Substitutions in a nanobody against a Streptomyces ACT domain-containing protein

The target was an ACT domain-containing protein from Streptomyces: MGTGKRQRLRVLSSRLMVELLPEEAVASALTRAWWALVRGPEGLTVIHEVPDAADPTGAVELWAGLYGENAHELDVPGMLVALLEPLGHAGVPVFVASTFDSDVVLVPVARFEDAERALKAAGHEVVGGH

Here is the starting nanobody, numbered sequentially along its chain: QVQLVESGGGLVQPGGSLRLSCAASGFALRFYNMYWVRQAPGKGPEWLSHMSNVNGRTKYTDSVKGRFTISRDNAKNTLYLQMNSLKPDDTAVYYCVAYQAFLEGEYYWGQGTQVTVSS

Predicted starting complex, target first:
Amino acid sequence: MGTGKRQRLRVLSSRLMVELLPEEAVASALTRAWWALVRGPEGLTVIHEVPDAADPTGAVELWAGLYGENAHELDVPGMLVALLEPLGHAGVPVFVASTFDSDVVLVPVARFEDAERALKAAGHEVVGGH
Amino acid sequence: QVQLVESGGGLVQPGGSLRLSCAASGFALRFYNMYWVRQAPGKGPEWLSHMSNVNGRTKYTDSVKGRFTISRDNAKNTLYLQMNSLKPDDTAVYYCVAYQAFLEGEYYWGQGTQVTVSS
């Protein structure tokens, strides 16, 4: 299983948060800097960049984004599973958003080193992490 | 318009239990990161517990883990803190705090409720 789907992943420069909004907030949300807005049965999911000093407690989970640099067609099977399987085996939580050409996989900032190790062990390249 | 009102504090003996309530108005609390924070006399604020606005997962500081439980009732728009096995060191003013980074970017605090654990 894991052969033939090797990818080059760029670490996004900004930290991200994932939050749930009421559907009524869609008009307000569109005026702000969002990375992704997804309508679901529970409300509106937003992925967004955060300011550096967003959480004095450290309790709010921040995410690092890993973006596939190899564009792929929507119908290519196994591209996501090739990333998610090694992360799952390493016990790393994930959040995913797909673009037309690729996917961004979010991992907790606190687990980034584990995620990077698991992805590299599975044969992927991870670049841009600082 | 965002308002948080804590209640349920009082005097309790060591080993006793209390349940604090935090009634939210002006917003639906399910969409906010919710916290319980306490401040004892002469000490800085201690952030005790967090309930995530994404998945409802909870976290606790070590000093209360296993004794305190954060929960919410979305229909009543109310957050709770069940406090068991109370100790004199738990004496403090307890605050409910709300945070939504995307839409607002600031923390909203209630007025606090006093908990006193004493013989």
């Amino acid at each position: 299983m894991g052969t033939g789907k090797r990818q080059r992943l760029r670490v996004l420069s900004s930290r991200l948060m994932v939050e749930l909004l009421p559907e009524e907030a869609v008009a307000s949300a569109l005026t702000r800097a969002w990375w992704a807005l997804v309508r679901g049965p529970e409300g509106l999911t937003v992925i967004h960049e955060v300011p550096d000093a967003a959480d004095p407690t450290g309790a709010v989970e921040l995410w690092a984004g890993l973006y596939g640099e190899n564009a792929h067609e929507l119908d290519v099977p196994g591209m996501l599973v090739a990333l998610l399987e090694p992360l799952g085996h390493a016990g790393v939580p994930v959040f995913v958003a797909s673009t037309f050409d690729s996917d961004v996989v979010l991992v907790p900032v606190a687990r980034f080193e584990d995620a990077e190790r698991a992805l590299k062990a599975a044969g992927h390249e991870v670049v841009g992490g600082h | 318009q965002v308002q948080l009102v804590e209640s349920g504090g009082g005097l309790v003996q060591p080993g006793g239990s209390l349940r604090l309530s935090c009634a939210a108005s002006g917003f639906a609390l399910r969409f906010y990161n919710m916290y319980w924070v306490r401040q004892a006399p002469g000490k800085g604020p201690e952030w005790l517990s967090h309930m995530s606005n994404v998945n409802g997962r909870t976290k606790y500081t070590d000093s209360v883990k296993g004794r305190f439980t954060i929960s919410r009732d979305n229909a009543k728009n109310t957050l709770y803190l069940q406090m068991n096995s109370l100790k004199p060191d738990d004496t403090a003013v307890y605050y409910c705090v709300a945070y939504q980074a995307f839409l607002e970017g600031e923390y909203y605090w209630g007025q606090g409720t006093q908990v006193t654990v004493s013989s």

Every structure and binding effect we will discuss was computed, and none was measured.

The first candidate, N53M/Y107F, came out ahead of the starting nanobody in the prediction. Binder Asn53 had hydrogen-bonded to target Glu19, whereas methionine lay against both Glu19 and Leu20. Binder Tyr107 had touched target Pro56 and bonded to the Ala54 backbone; phenylalanine, lacking the hydroxyl, met target Val60 instead. Nonpolar packing may have repaid the lost hydrogen bonds, though we cannot credit either substitution alone. This became the current lead.

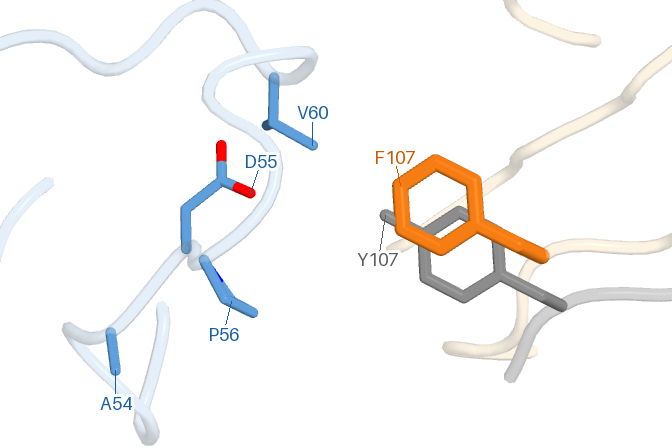
Y107F near target Ala54, Pro56 and Val60, with the old side chain gray, the new one orange and target residues blue. These views use one predicted model apiece and draw its polar contacts as dashes; the discussion ignores those that don't recur across predictions.

With K59S/F102R, predicted binding was greatly reduced. Binder Lys59 had formed a salt bridge with target Glu61, and binder Phe102 had nestled among target Leu21, Ala29, Arg32, Trp34, Val46 and His48. The candidate could not be placed reliably, but arginine plausibly suited neither that largely nonpolar pocket nor the positive charge of Arg32. The lead stood.

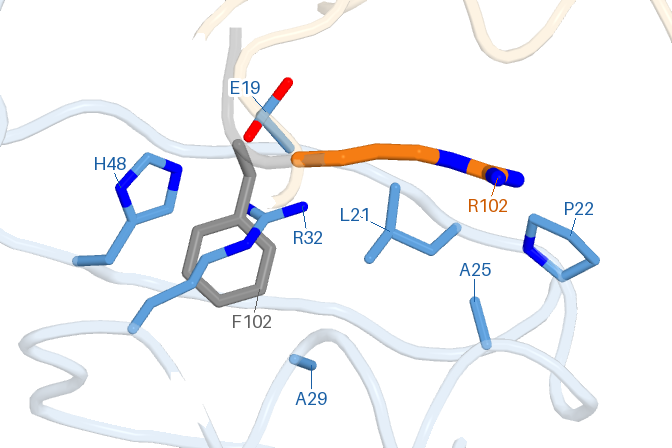
F102R among target Leu21, Ala29, Arg32 and His48.

V54R/A101R/F102E came out far behind in the prediction. In the lead, binder Val54 rested on target Val18 and Glu19, and binder Ala101 on target Met17. These positions and Phe102 all became charged, and no dependable arrangement emerged. The cost of stripping water from charged groups was a likely obstacle, and the candidate was dropped.

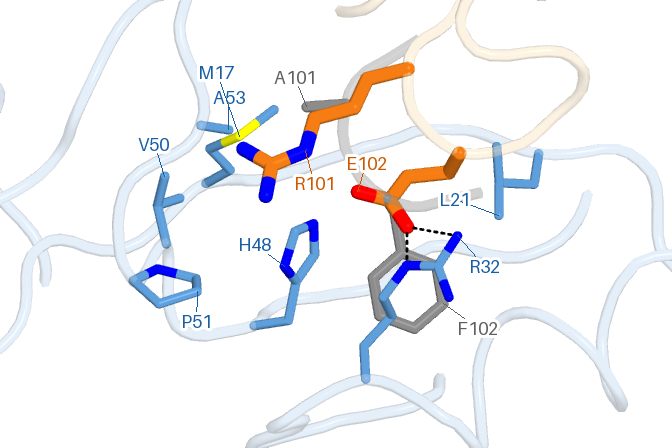
F102E and A101R with target Met17, Leu21, Arg32 and His48.

Next came F31L/L103T, expected to be a much weaker binder. Binder Phe31 had covered target Leu20, Leu21 and Pro22, while binder Leu103 leaned on target Leu21 and Arg32. The smaller replacements may have covered too little of this surface, although the modelled complex was too uncertain to show it. Neither was kept.

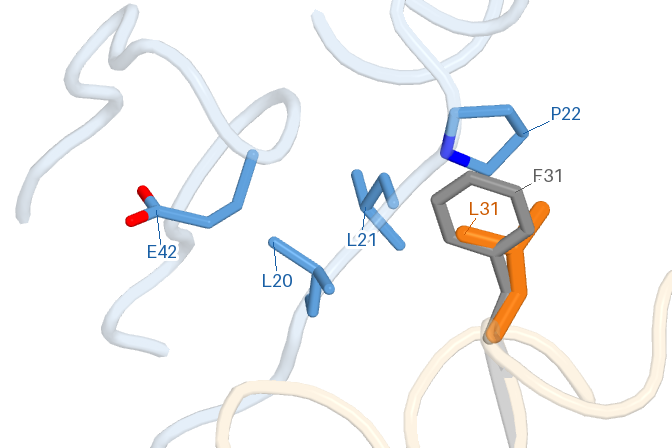
F31L, overlaid on the earlier design's pose, beside target Leu20, Leu21 and Pro22.

Q100K/A101E was predicted to destabilize the complex severely. Binder Gln100 had hydrogen-bonded to the backbone of target Leu20, and binder Ala101, besides touching Met17, had bonded through its own backbone to target Glu19. There was no trustworthy new geometry, but charged side chains perhaps disturbed this close approach of the CDR3 loop. The lead stayed as it was.

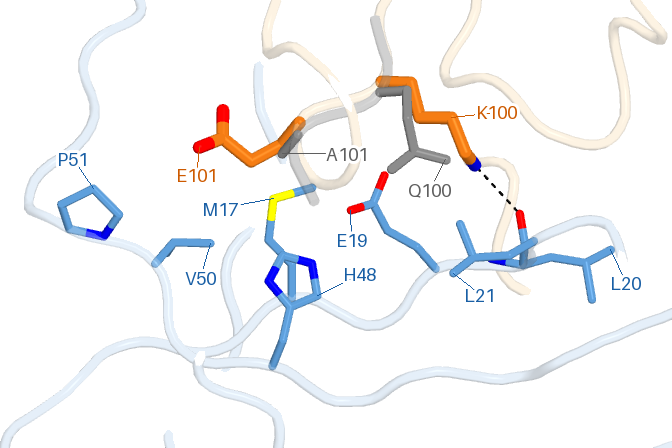
A101E and Q100K near target Met17, Glu19 and Leu20.

Predicted binding improved with F31Y/K59L. Binder Tyr31 kept an aromatic ring over target Leu20, Leu21 and Pro22. Binder Leu59 gave up the lysine's salt bridge and only grazed target Glu61, so that bridge appeared dispensable. Elsewhere, binder Val54 gained contact with target Trp63, and binder Tyr35 lost a hydrogen bond to the backbone of target Ala59. These contacts did not clearly explain the gain, but the candidate became the current lead.

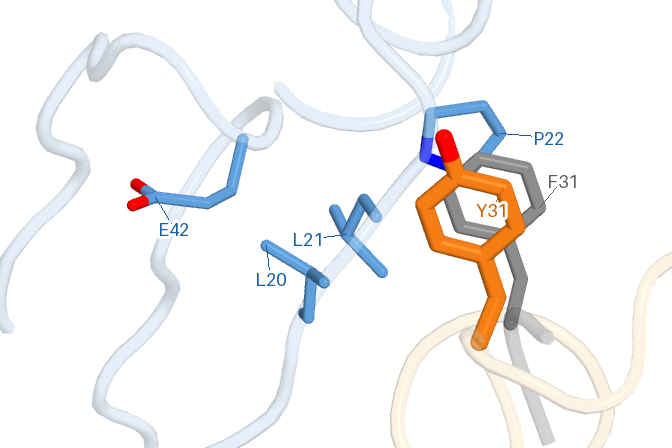
F31Y beside target Leu20, Leu21, Pro22 and Glu42.

Y35W/Y99L fell far behind that lead in the prediction. Binder Tyr35 had rested on target Ala59; tryptophan bonded to that residue's backbone and touched target Thr57. Binder Tyr99 had contacted target Val60, but leucine found no lasting partner. Binder Gln100 also lost its bond to target Leu20, and binder Ala101 its contact with target Met17, suggesting that CDR3 had shifted. The pair was discarded.

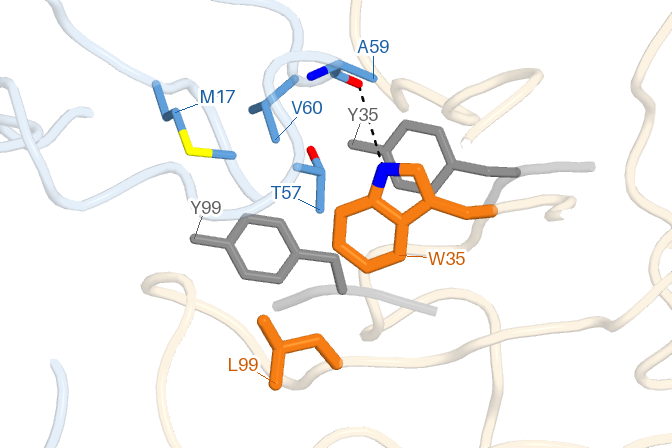
Y35W and Y99L with target Met17, Thr57, Ala59 and Val60.

The candidate N33Y/S52N was expected to be a weaker binder. Binder Asn33 had hydrogen-bonded to target Glu19; tyrosine instead lay against Met17 and Glu19 and bonded to the Val18 backbone. Binder Asn52 bonded to target Glu61, which serine had scarcely reached. However, binder Met53 and Leu103 lost their packing against target Leu20 and Arg32, respectively. The new contacts may have come at the expense of better ones, and the lead was retained.

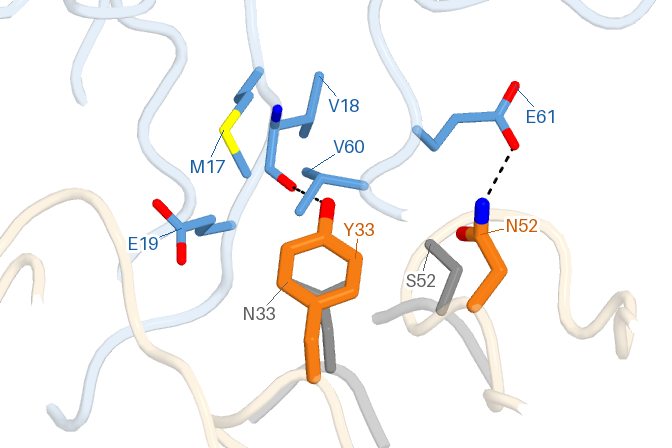
N33Y and S52N near target Met17, Val18, Glu19 and Glu61.

A101K/F102N sharply reduced predicted binding. A long cation replaced the methyl group next to target Met17, and a small amide replaced the ring in the target's pocket around Trp34. No convincing complex was found, probably because nonpolar packing had again been removed, and the candidate was set aside.

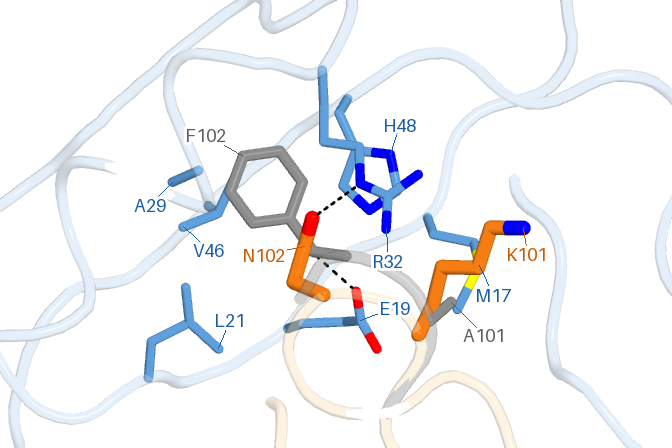
F102N and A101K among target Met17, Leu21, Arg32 and Val46.

For Y31K/L59Y, the prediction was a strongly destabilized complex. Binder Lys31 reached only target Leu20, losing the ring's contacts with Leu21 and Pro22. Binder Tyr59, unlike leucine, settled against target Thr57 and Ala59, while binder Tyr35 and Trp47 lost their hold on that alanine. Either the missing ring or this rearrangement could have been responsible, and neither substitution went forward.

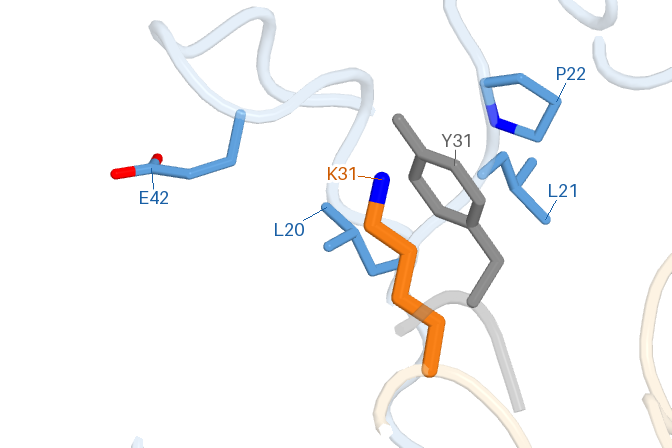
Y31K beside target Leu20, Leu21 and Pro22.

R57S/Q100E also came out far behind in the prediction. Binder Arg57 had made a salt bridge with target Glu61 and lain against Trp63 and Pro93, whereas serine merely brushed Glu61. Binder Glu100 lost glutamine's bond to the target's Leu20 backbone and brought a negative charge close to target Glu19. Repulsion and lost contacts may both have mattered. The lead held.

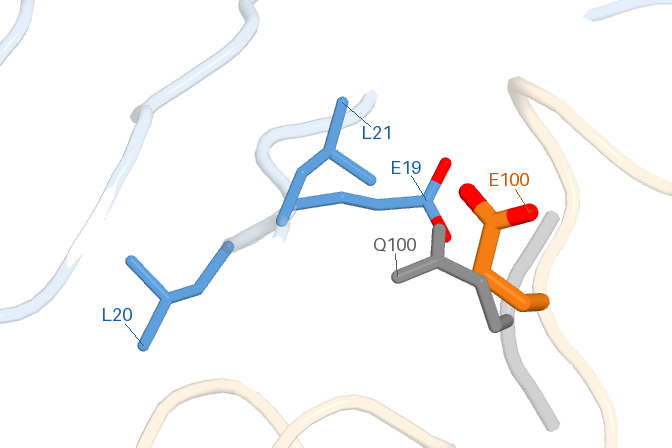
Q100E next to target Glu19, Leu20 and Leu21.

R30G/Q100E/F107L was expected to be a far weaker binder. In the lead, binder Arg30 only skimmed target Leu20 and Glu42, and binder Phe107 by now rested on target Thr57. Glutamate near target Glu19 was again a suspect, but with simultaneous changes and no reliable structure, we cannot assign the blame. The candidate was dropped.

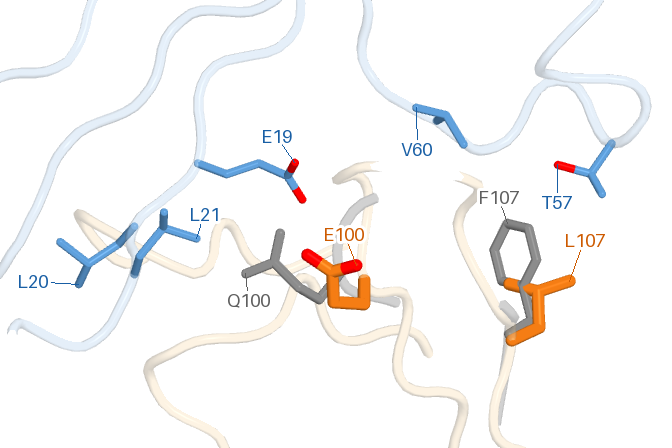
Q100E and F107L, overlaid on the earlier design's pose, with target Glu19, Leu20, Thr57 and Val60.

Y31F/Y35W/V54G was predicted to stabilize the complex. Binder Phe31 covered the same target residues as tyrosine had. Binder Trp35 exchanged contact with target Ala59 for packing against Thr57 and Val60 and a hydrogen bond to Thr57, a combination suited to its broad ring and NH group. Binder Gly54 surrendered valine's contacts with target Val18, Trp63 and Phe95, and binder Arg57 lost its salt bridge, so the contacts explained the gain only partly. Tryptophan's earlier setback may therefore have depended on its companion, Y99L. This candidate became the current lead.

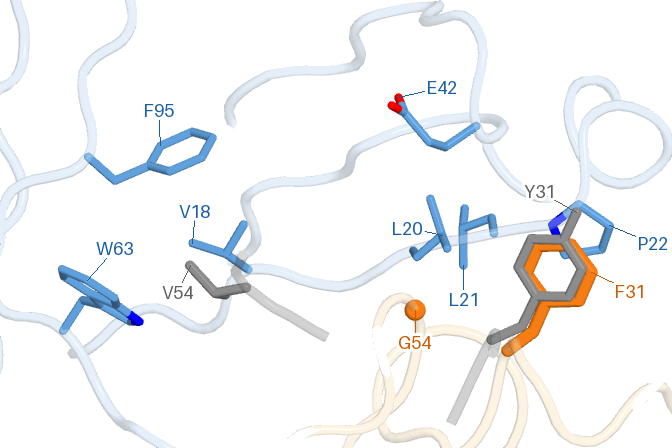
Y31F and V54G with target Val18, Leu20, Pro22, Trp63 and Phe95.

With M53P/Q100E, predicted binding was heavily reduced. Binder Met53 had lain along target Glu19 and Leu20, and binder Gln100 had bonded to the latter's backbone. The candidate found no well-defined placement. Proline may have distorted CDR2, while glutamate again risked repelling target Glu19. Neither was adopted.

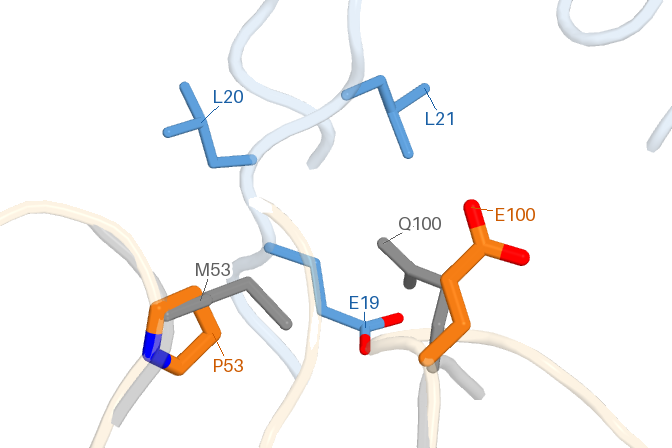
M53P and Q100E near target Glu19, Leu20 and Leu21.

H50L/G54V/A101N came out far behind the current lead in the prediction. Binder Leu50 hardly reached target Ala59, where histidine had packed, and binder Val54 regained target Val18. Binder Asn101 kept alanine's contacts and added target His48, but binder Trp35 lost its bond and packing with target Thr57. Loosening along that target loop may have outweighed the additions, and the candidate was discarded.

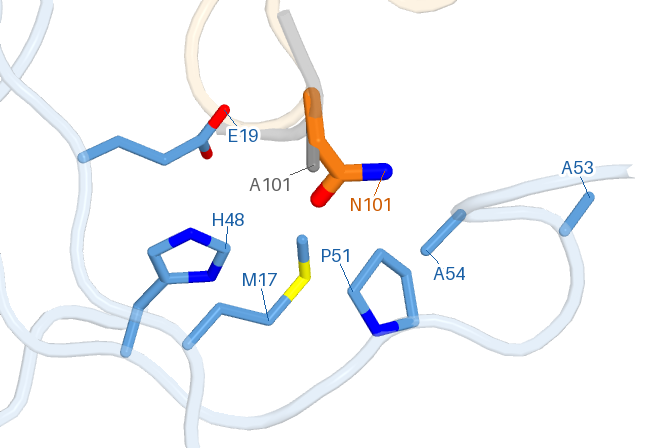
A101N beside target Met17, Glu19 and His48.

The best design overall was thus the Y31F/Y35W/V54G candidate, which was expected to be a much stronger binder than the starting nanobody. With position 31 back to phenylalanine, its net substitutions were Y35W/N53M/V54G/K59L/Y107F.

Its sequence was: QVQLVESGGGLVQPGGSLRLSCAASGFALRFYNMWWVRQAPGKGPEWLSHMSMGNGRTLYTDSVKGRFTISRDNAKNTLYLQMNSLKPDDTAVYYCVAYQAFLEGEFYWGQGTQVTVSS

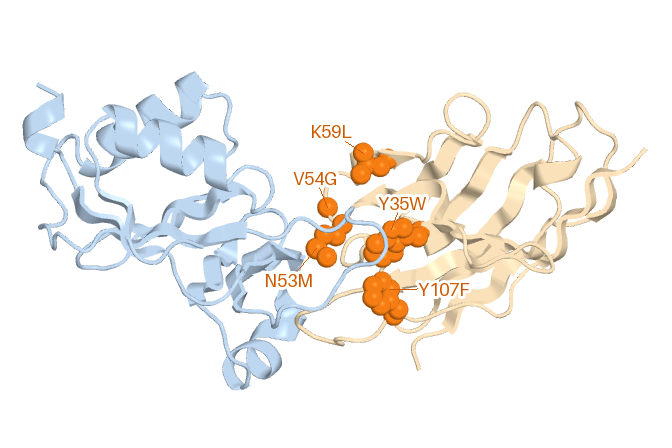
The whole final complex, with the target pale blue, the binder pale orange and side chains that differ from the start as orange spheres.

So what did this target want from a binder? The predictions favored a CDR3 whose backbone bonded to target Glu19 and Arg32, with neutral Gln100 reaching the target's Leu20 backbone, small Ala101 against target Met17, aromatic Phe102 in the pocket around target Trp34, and nonpolar Leu103 against target Leu21. They also favored phenylalanine or tyrosine at binder position 31, over target Leu20 through Pro22. In the best combination, binder Met53 lay along target Glu19 and Leu20, while binder Trp35, Trp47, His50 and Leu59 met the target loop from Pro56 to Val60.

Because substitutions always came in groups, these preferences remain inferences. Within that limit, the predictions favored avoiding charge at binder positions 100 through 102, especially glutamate near target Glu19, and preserving the rings at 31 and 102, whereas salt bridges to target Glu61 could be given up.